Target, the thiamine biosynthesis protein ThiS from Planctomycetota: MRITVNGEDREVDEPTTVAALLDALGVPRKAVAVEINRELVPRSQHEAHRLAEGDALEIVTLVGGG

Starting design, an 80-residue minibinder: GSHIYEDEEEAKEVAAALFMLAVRAKEQGDESKARRYEEALRELVKENPDRYRRIMEEIMREYPDQPRLLEVIREFMAAQ

Folding the sequences together gives this model.
Amino acid sequence: MRITVNGEDREVDEPTTVAALLDALGVPRKAVAVEINRELVPRSQHEAHRLAEGDALEIVTLVGGG
Amino acid sequence: GSHIYEDEEEAKEVAAALFMLAVRAKEQGDESKARRYEEALRELVKENPDRYRRIMEEIMREYPDQPRLLEVIREFMAAQ
């Protein structure tokens, strides 16, 4: 499955959720913002939100918050 | 899109996320993207000014060591 993260193409090997992608990227689940296809995905939805082919993600975390 | 977030904690998470996205856009020099996030924030504040003023104060207290976030929030509040 092919997606983009912060404007860069990325291949993911299997269907995954936002939460699983954050784990794979080494991004903490706290102090993170995710927007998919120009729609905000609140943190409460990260565990349930499945990624789809061609999704465009913007992922931001706070500097020094780990 | 215009959203009404009945859960106070979710409303805080949404506002925090929009501010974080705005900070990132400003760091990238992407003014049109930053304005989009700030416009979404303005719509939330317009629908419930007292609630989102409290939320912005809470976010600033929750992340006291995040100067770029605090700067963006303070500038946003001053413009309202």

The site on ThiS was a hydrophobic patch formed by strand residues V32, A33 and V60 and loop residues A31, L40, P42 and L62, bordered by the charged E35, R38, R43 and E58. The binder laid helix 1 across the patch, met several of the charges with helix 2, and reached target L62 from a loop and helix 4. All structures and outcomes here came from computation, and no affinity was measured.

Step 1. With M20Y and R36D in place, the binder was predicted to fall far short of the parent sequence, meaning the best design so far. On helix 1, M20 had spread over target A31 to A33 and V60 to L62, whereas the stiffer tyrosine reached only V60 and L62. On helix 2, D36 traded a salt bridge with target E35 for one with R38. That removed a pairing of like charges but did not rescue the variant.

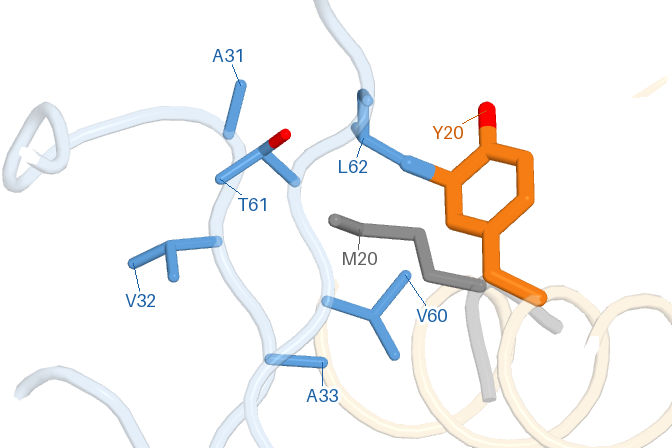
M20Y beside target A31 to A33 and V60 to L62, with the old side chain gray, the new one orange and target residues blue. Each close-up shows one of several predicted models, with close polar atoms joined by dashes; the text follows the consensus of the predictions, so the two can differ.

Step 2. If E13L was made, binding was expected to be poorer. E13, on helix 1, had both rested against target R43 and formed a salt bridge with it. Leucine stayed in contact but had no charge to offer, suggesting that the glutamate's polar end mattered.

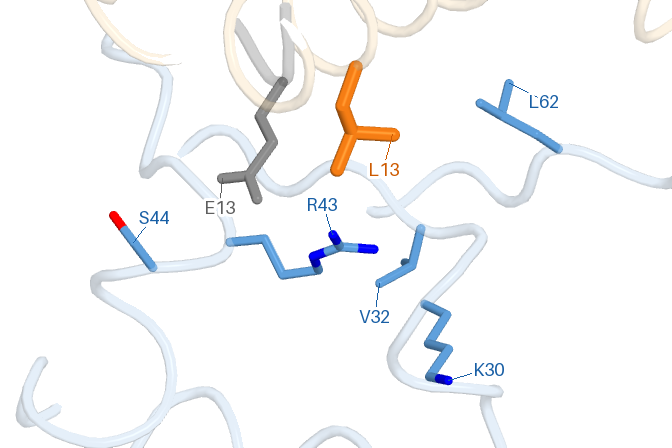
E13L with target R43 and S44.

Step 3. As for L18I, R24Y and R36F together, the modelled binding was looser. On helix 1, I18 only grazed target L40, and Y24 stayed against V60 but lost the arginine's hydrogen bond to the I59 backbone. F36 gave up the salt bridge to target E35 and found no lasting partner. Any of these losses could have contributed.

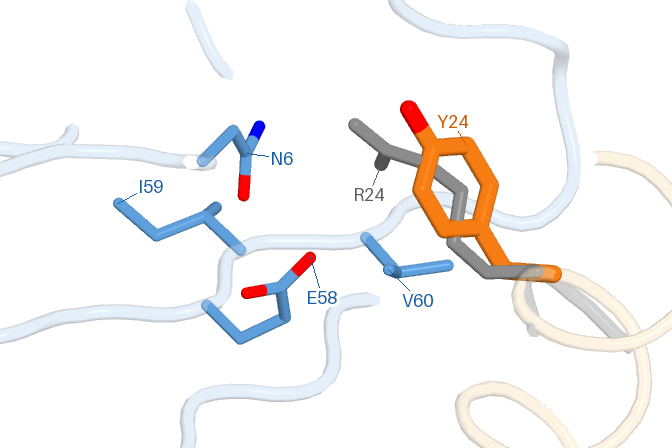
R24Y near target E58, I59 and V60.

Step 4. Carrying A17L, the binder did far worse than the parent sequence in the prediction. The small A17 on helix 1 had sat against target A33 and L40. With leucine there, the binder could not be placed reliably, so there were no new contacts to read. A reasonable inference was that the helix ran too close to the target for a bulky side chain.

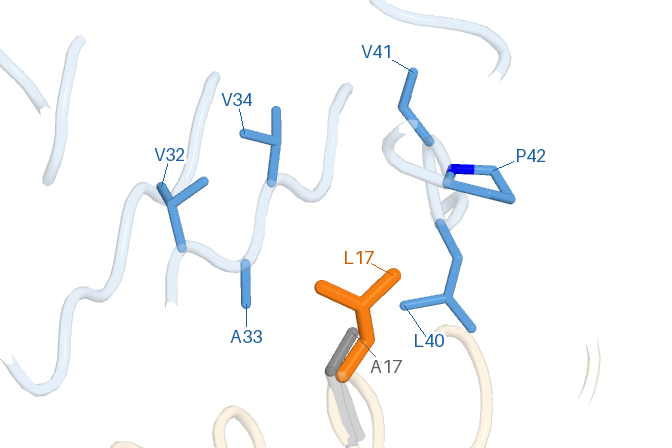
A17L with target A33, L40 and their neighbours.

Step 5. When E13M was made, the expected binding weakened. Methionine lost the salt bridge and hardly reached target R43, while binder M20 slipped off target A31 and binder L21 off A33. As with leucine, an uncharged chain of broadly similar size seemed a poor substitute for glutamate.

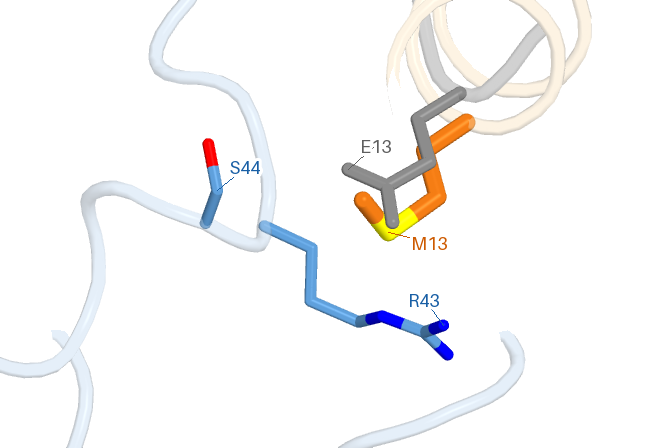
E13M beside target R43 and S44.

Step 6. For E13L paired with L69Q, the prediction was much looser binding. L13 again touched target R43 without a salt bridge. On helix 4, the polar Q69 kept little of leucine's contact with target L62, and binder Q66 lost that partner too. The drop was larger than for E13L alone, which pointed to an added cost from L69Q.

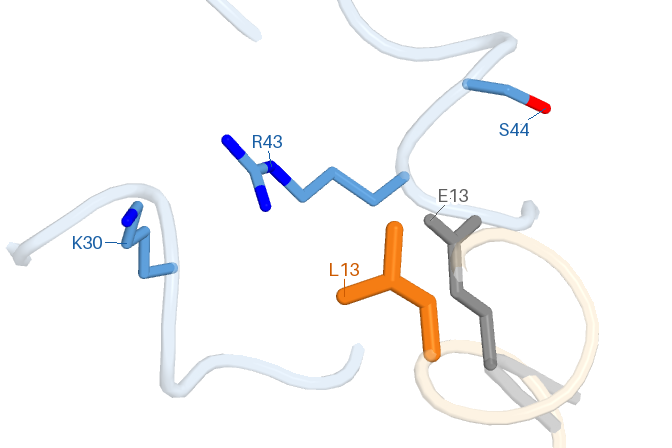
E13L with target K30, R43 and S44.

Step 7. With M20L and Y37K in place, the modelled binder underperformed the parent sequence. L20 held target V32, A33 and L62 but let go of A31, V60 and T61. On helix 2, K37 replaced the tyrosine's hydrogen bond and packing against target E35 with a salt bridge, while binder R36 lost its own bridge to that glutamate. The lysine may simply have displaced an existing partner.

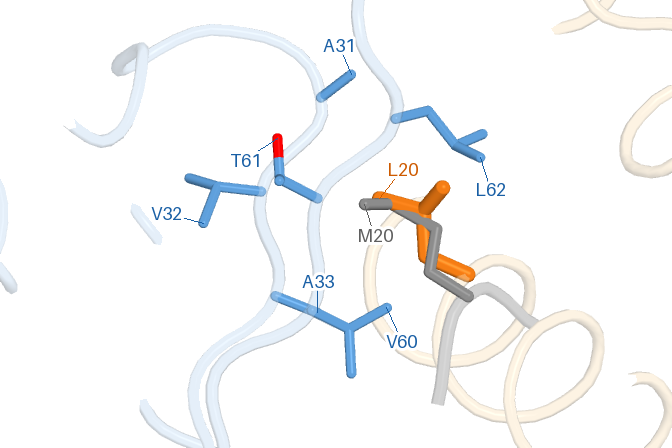
M20L among target A31 to A33 and V60 to L62.

Step 8. If Q66F was introduced, predicted binding was comparable, and the edit was not kept. Q66, in a binder loop, had leaned on target L62, and phenylalanine extended that contact to V63 and G64. Binder M20 meanwhile came away from target V60 and T61, possibly cancelling any gain.

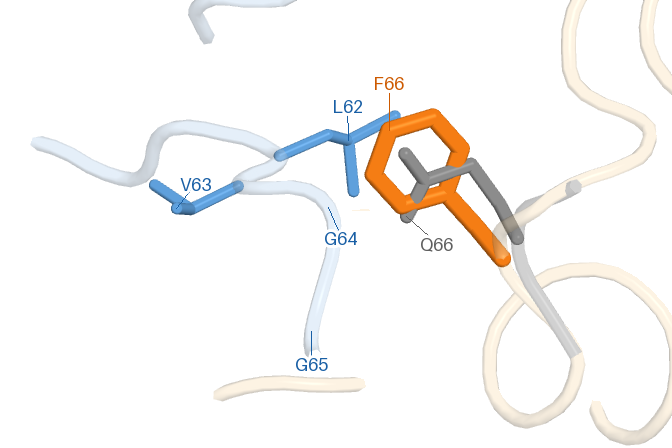
Q66F alongside target L62 to G65.

Step 9. Regarding V14L, Y63M and Q66D, the computed binding was far weaker. V14 on helix 1 had lain against target L40 and P42, loop residue Y63 against A31 and L62, and Q66 against L62. The variant had no trustworthy bound arrangement, so contacts could not show which edit did the damage.

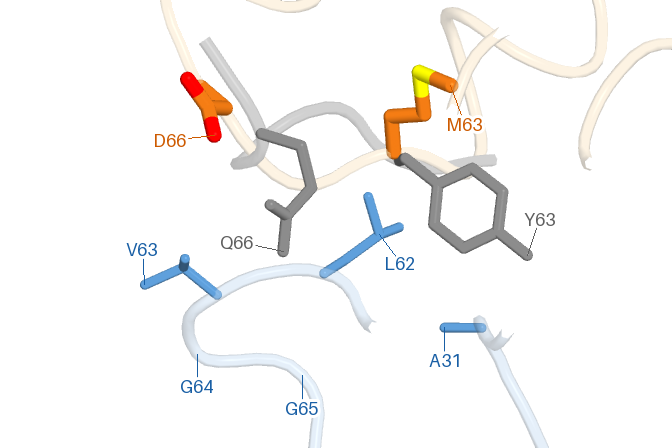
Y63M and Q66D laid onto the earlier design's pose, near target A31 and L62 to G65.

Step 10. With L69E alone, the binder was predicted to trail the parent sequence badly. Glutamate did not maintain the contact with target L62, and binder M20 lost target A31, V32 and V60. A charge is a poor partner for leucine, and the wider losses suggested that L69 also helped keep helix 1 seated.

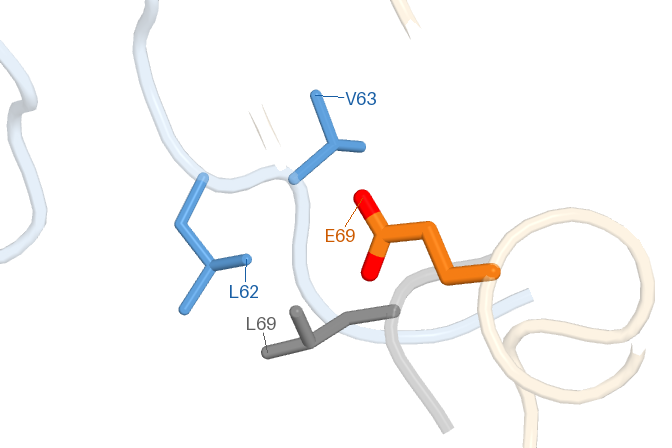
L69E near target L62 and V63.

Step 11. If E13D and V14L were combined, poorer binding was expected. The shorter aspartate retained the salt bridge to target R43 but no longer packed against it, and L14 kept target L40 while losing P42. Preserving the charge at position 13 was not enough in this pairing, though either edit could have been responsible.

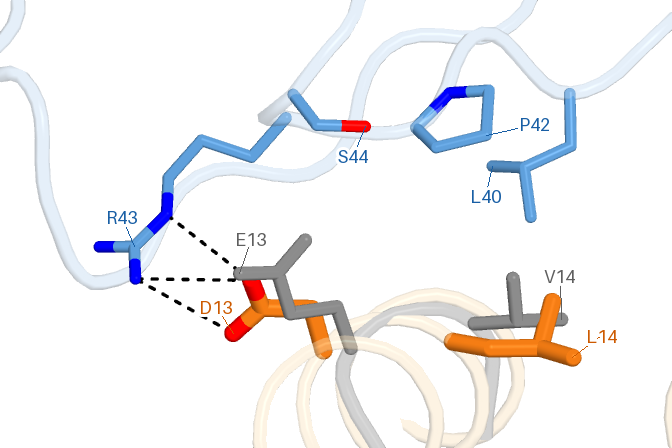
E13D and V14L with target L40, P42, R43 and S44.

Step 12. As for V14A, the binder was predicted to hold the target more tightly, and this became the parent sequence. Valine had contacted target L40 and P42, whereas alanine merely brushed L40. Reduced contact did not itself explain the gain, but a smaller side chain may have let helix 1 settle more comfortably.

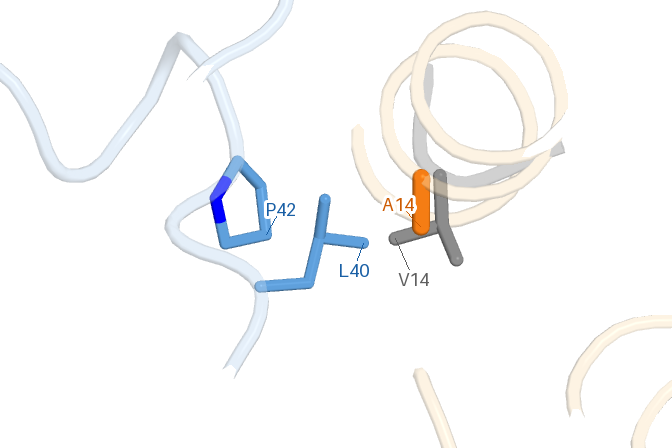
V14A beside target L40 and P42.

Step 13. With E10I, L18Y and M20I added to helix 1, the binder outperformed the parent sequence in the prediction, and all were carried forward. I10 stayed on target P42 without the glutamate's hydrogen bond to S44, and Y18 stayed on L40. I20 kept the methionine's hold on target A31, V32, A33 and L62 and added V60. Binder E13 gained a hydrogen bond to the target R43 backbone, while binder R24 lost its bond to I59. A better hydrophobic fit was plausible, but no edit could be credited separately.

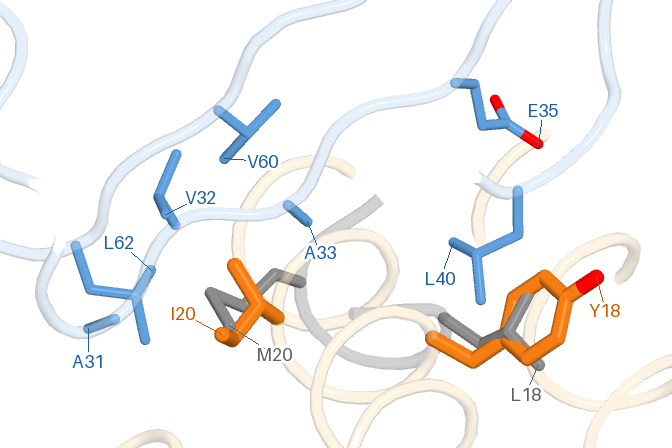
M20I and L18Y with target A31 to A33, L40, V60 and L62.

Step 14. When K33R, D65E and L69Q were made, the expected binding was much poorer. On helix 2, R33 formed a salt bridge with target E58, which the lysine had scarcely reached in this parent. However, loop residue E65 lost the aspartate's bridge to target K30, and Q69 left L62. The latter echoed the earlier setbacks with polar residues at position 69.

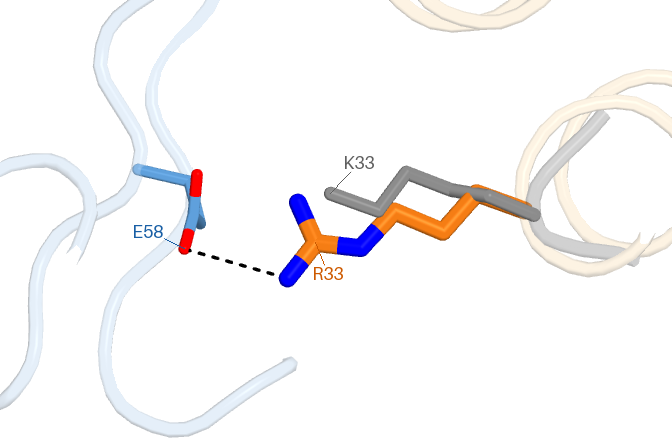
K33R and target E58.

Step 15. For A17G with K46A, the computed binding was tighter, and both edits joined the parent sequence. Glycine only skimmed target A33 and L40, where alanine had packed, and binder L21 lost contact with target E35. Position 46 on helix 2 had no stable target contact before or after. The contacts offered no clear explanation, although a tight space at position 17 would fit both this result and A17L.

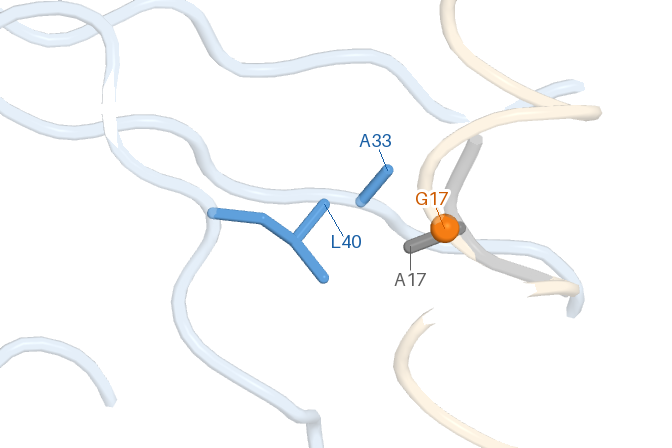
A17G beside target A33 and L40.

Step 16. With E13G and V23A in place, the modelled binder fell behind the parent sequence. By now E13 lay against target P42, R43 and S44, hydrogen bonding to the R43 and S44 backbones and the S44 side chain. Glycine left only faint contact with P42 and R43. Further along helix 1, A23 still touched target L62 as valine had, so the lost polar network seemed the likelier cause.

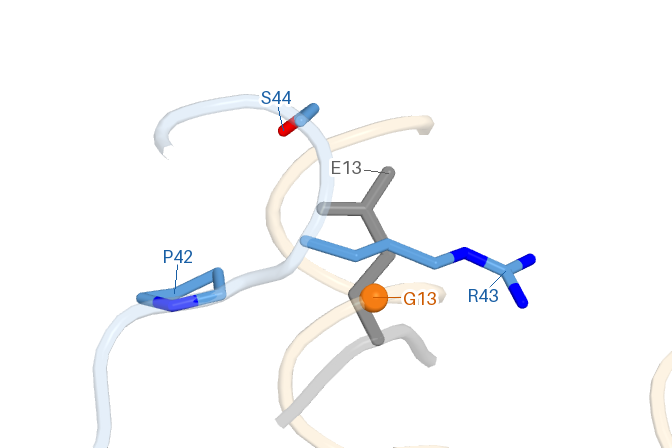
E13G with target P42, R43 and S44.

Step 17. If E13F, A14V and R36P were made together, binding was predicted to be far poorer. No dependable complex emerged, leaving only chemical inference. Phenylalanine could not supply the glutamate's hydrogen bonds to target R43 and S44, and valine reversed an earlier gain. Proline removed the arginine that had paired with target E35 and could also have distorted helix 2.

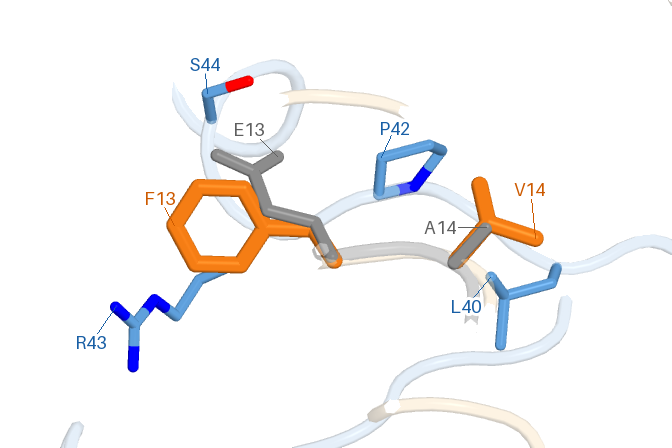
E13F and A14V laid onto the earlier design's pose, near target L40, P42, R43 and S44.

Step 18. Regarding L21Y, Q66F and L69G, the modelled binding was much looser. L21 on helix 1 had rested on target A33 and V60. Tyrosine kept those, reached V34, E35, L40 and E58, and hydrogen bonded to the target backbone. F66 remained on target L62, but G69 lost it. The tyrosine's added contacts did not save the variant, perhaps because the ring crowded the interface, or because glycine removed a hydrophobic support and loosened helix 4.

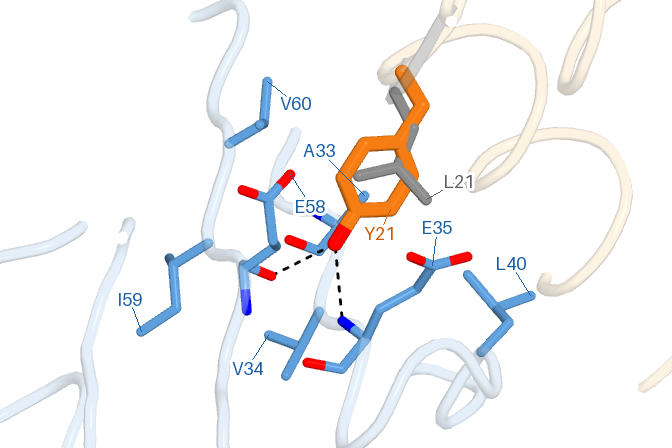
L21Y among target A33 to E35, L40 and E58 to V60.

The best design overall came from step 15 and carried E10I, V14A, A17G, L18Y, M20I and K46A. It was predicted to bind far better than the starting design, with a confidently modelled interface.

Final sequence: GSHIYEDEEIAKEAAAGYFILAVRAKEQGDESKARRYEEALRELVAENPDRYRRIMEEIMREYPDQPRLLEVIREFMAAQ

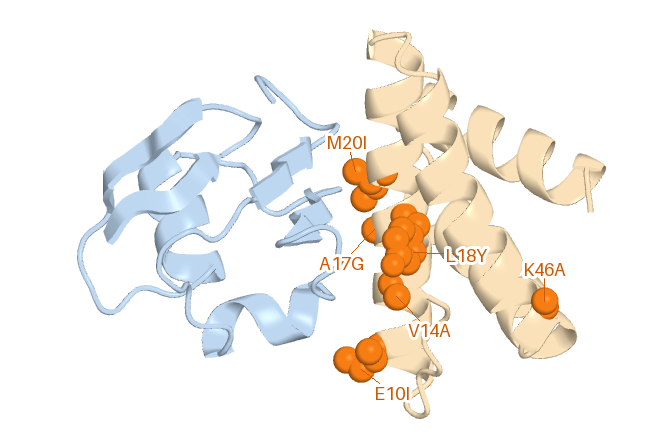
The whole final complex, with the target pale blue, the binder pale orange and side chains that differ from the start as orange spheres.

For this target, the predictions favored a helix 1 with small residues at positions 14 and 17, facing target L40 and A33, and larger, mostly hydrophobic ones around them. Binder I10 met target P42, Y18 met L40, and I20 and L21 together covered A31, A33, V60 and L62. Among the retained edits, only V14A was tested alone. The predictions also favored leucine at position 69, which joined binder I20, V23 and Q66 around target L62.

At the polar rim, the preferred design kept glutamate at 13 for target R43 and S44, R24 for a hydrogen bond to the target backbone, K33 for target E58, and R36 and Y37 for target E35. Single edits argued most clearly against bulk at 17, a negative charge at 69, and hydrophobic replacements at 13. Combined edits also counted against leucine at 14, tyrosine at 20, glutamine or glycine at 69, and replacing R36, though their separate costs were less certain.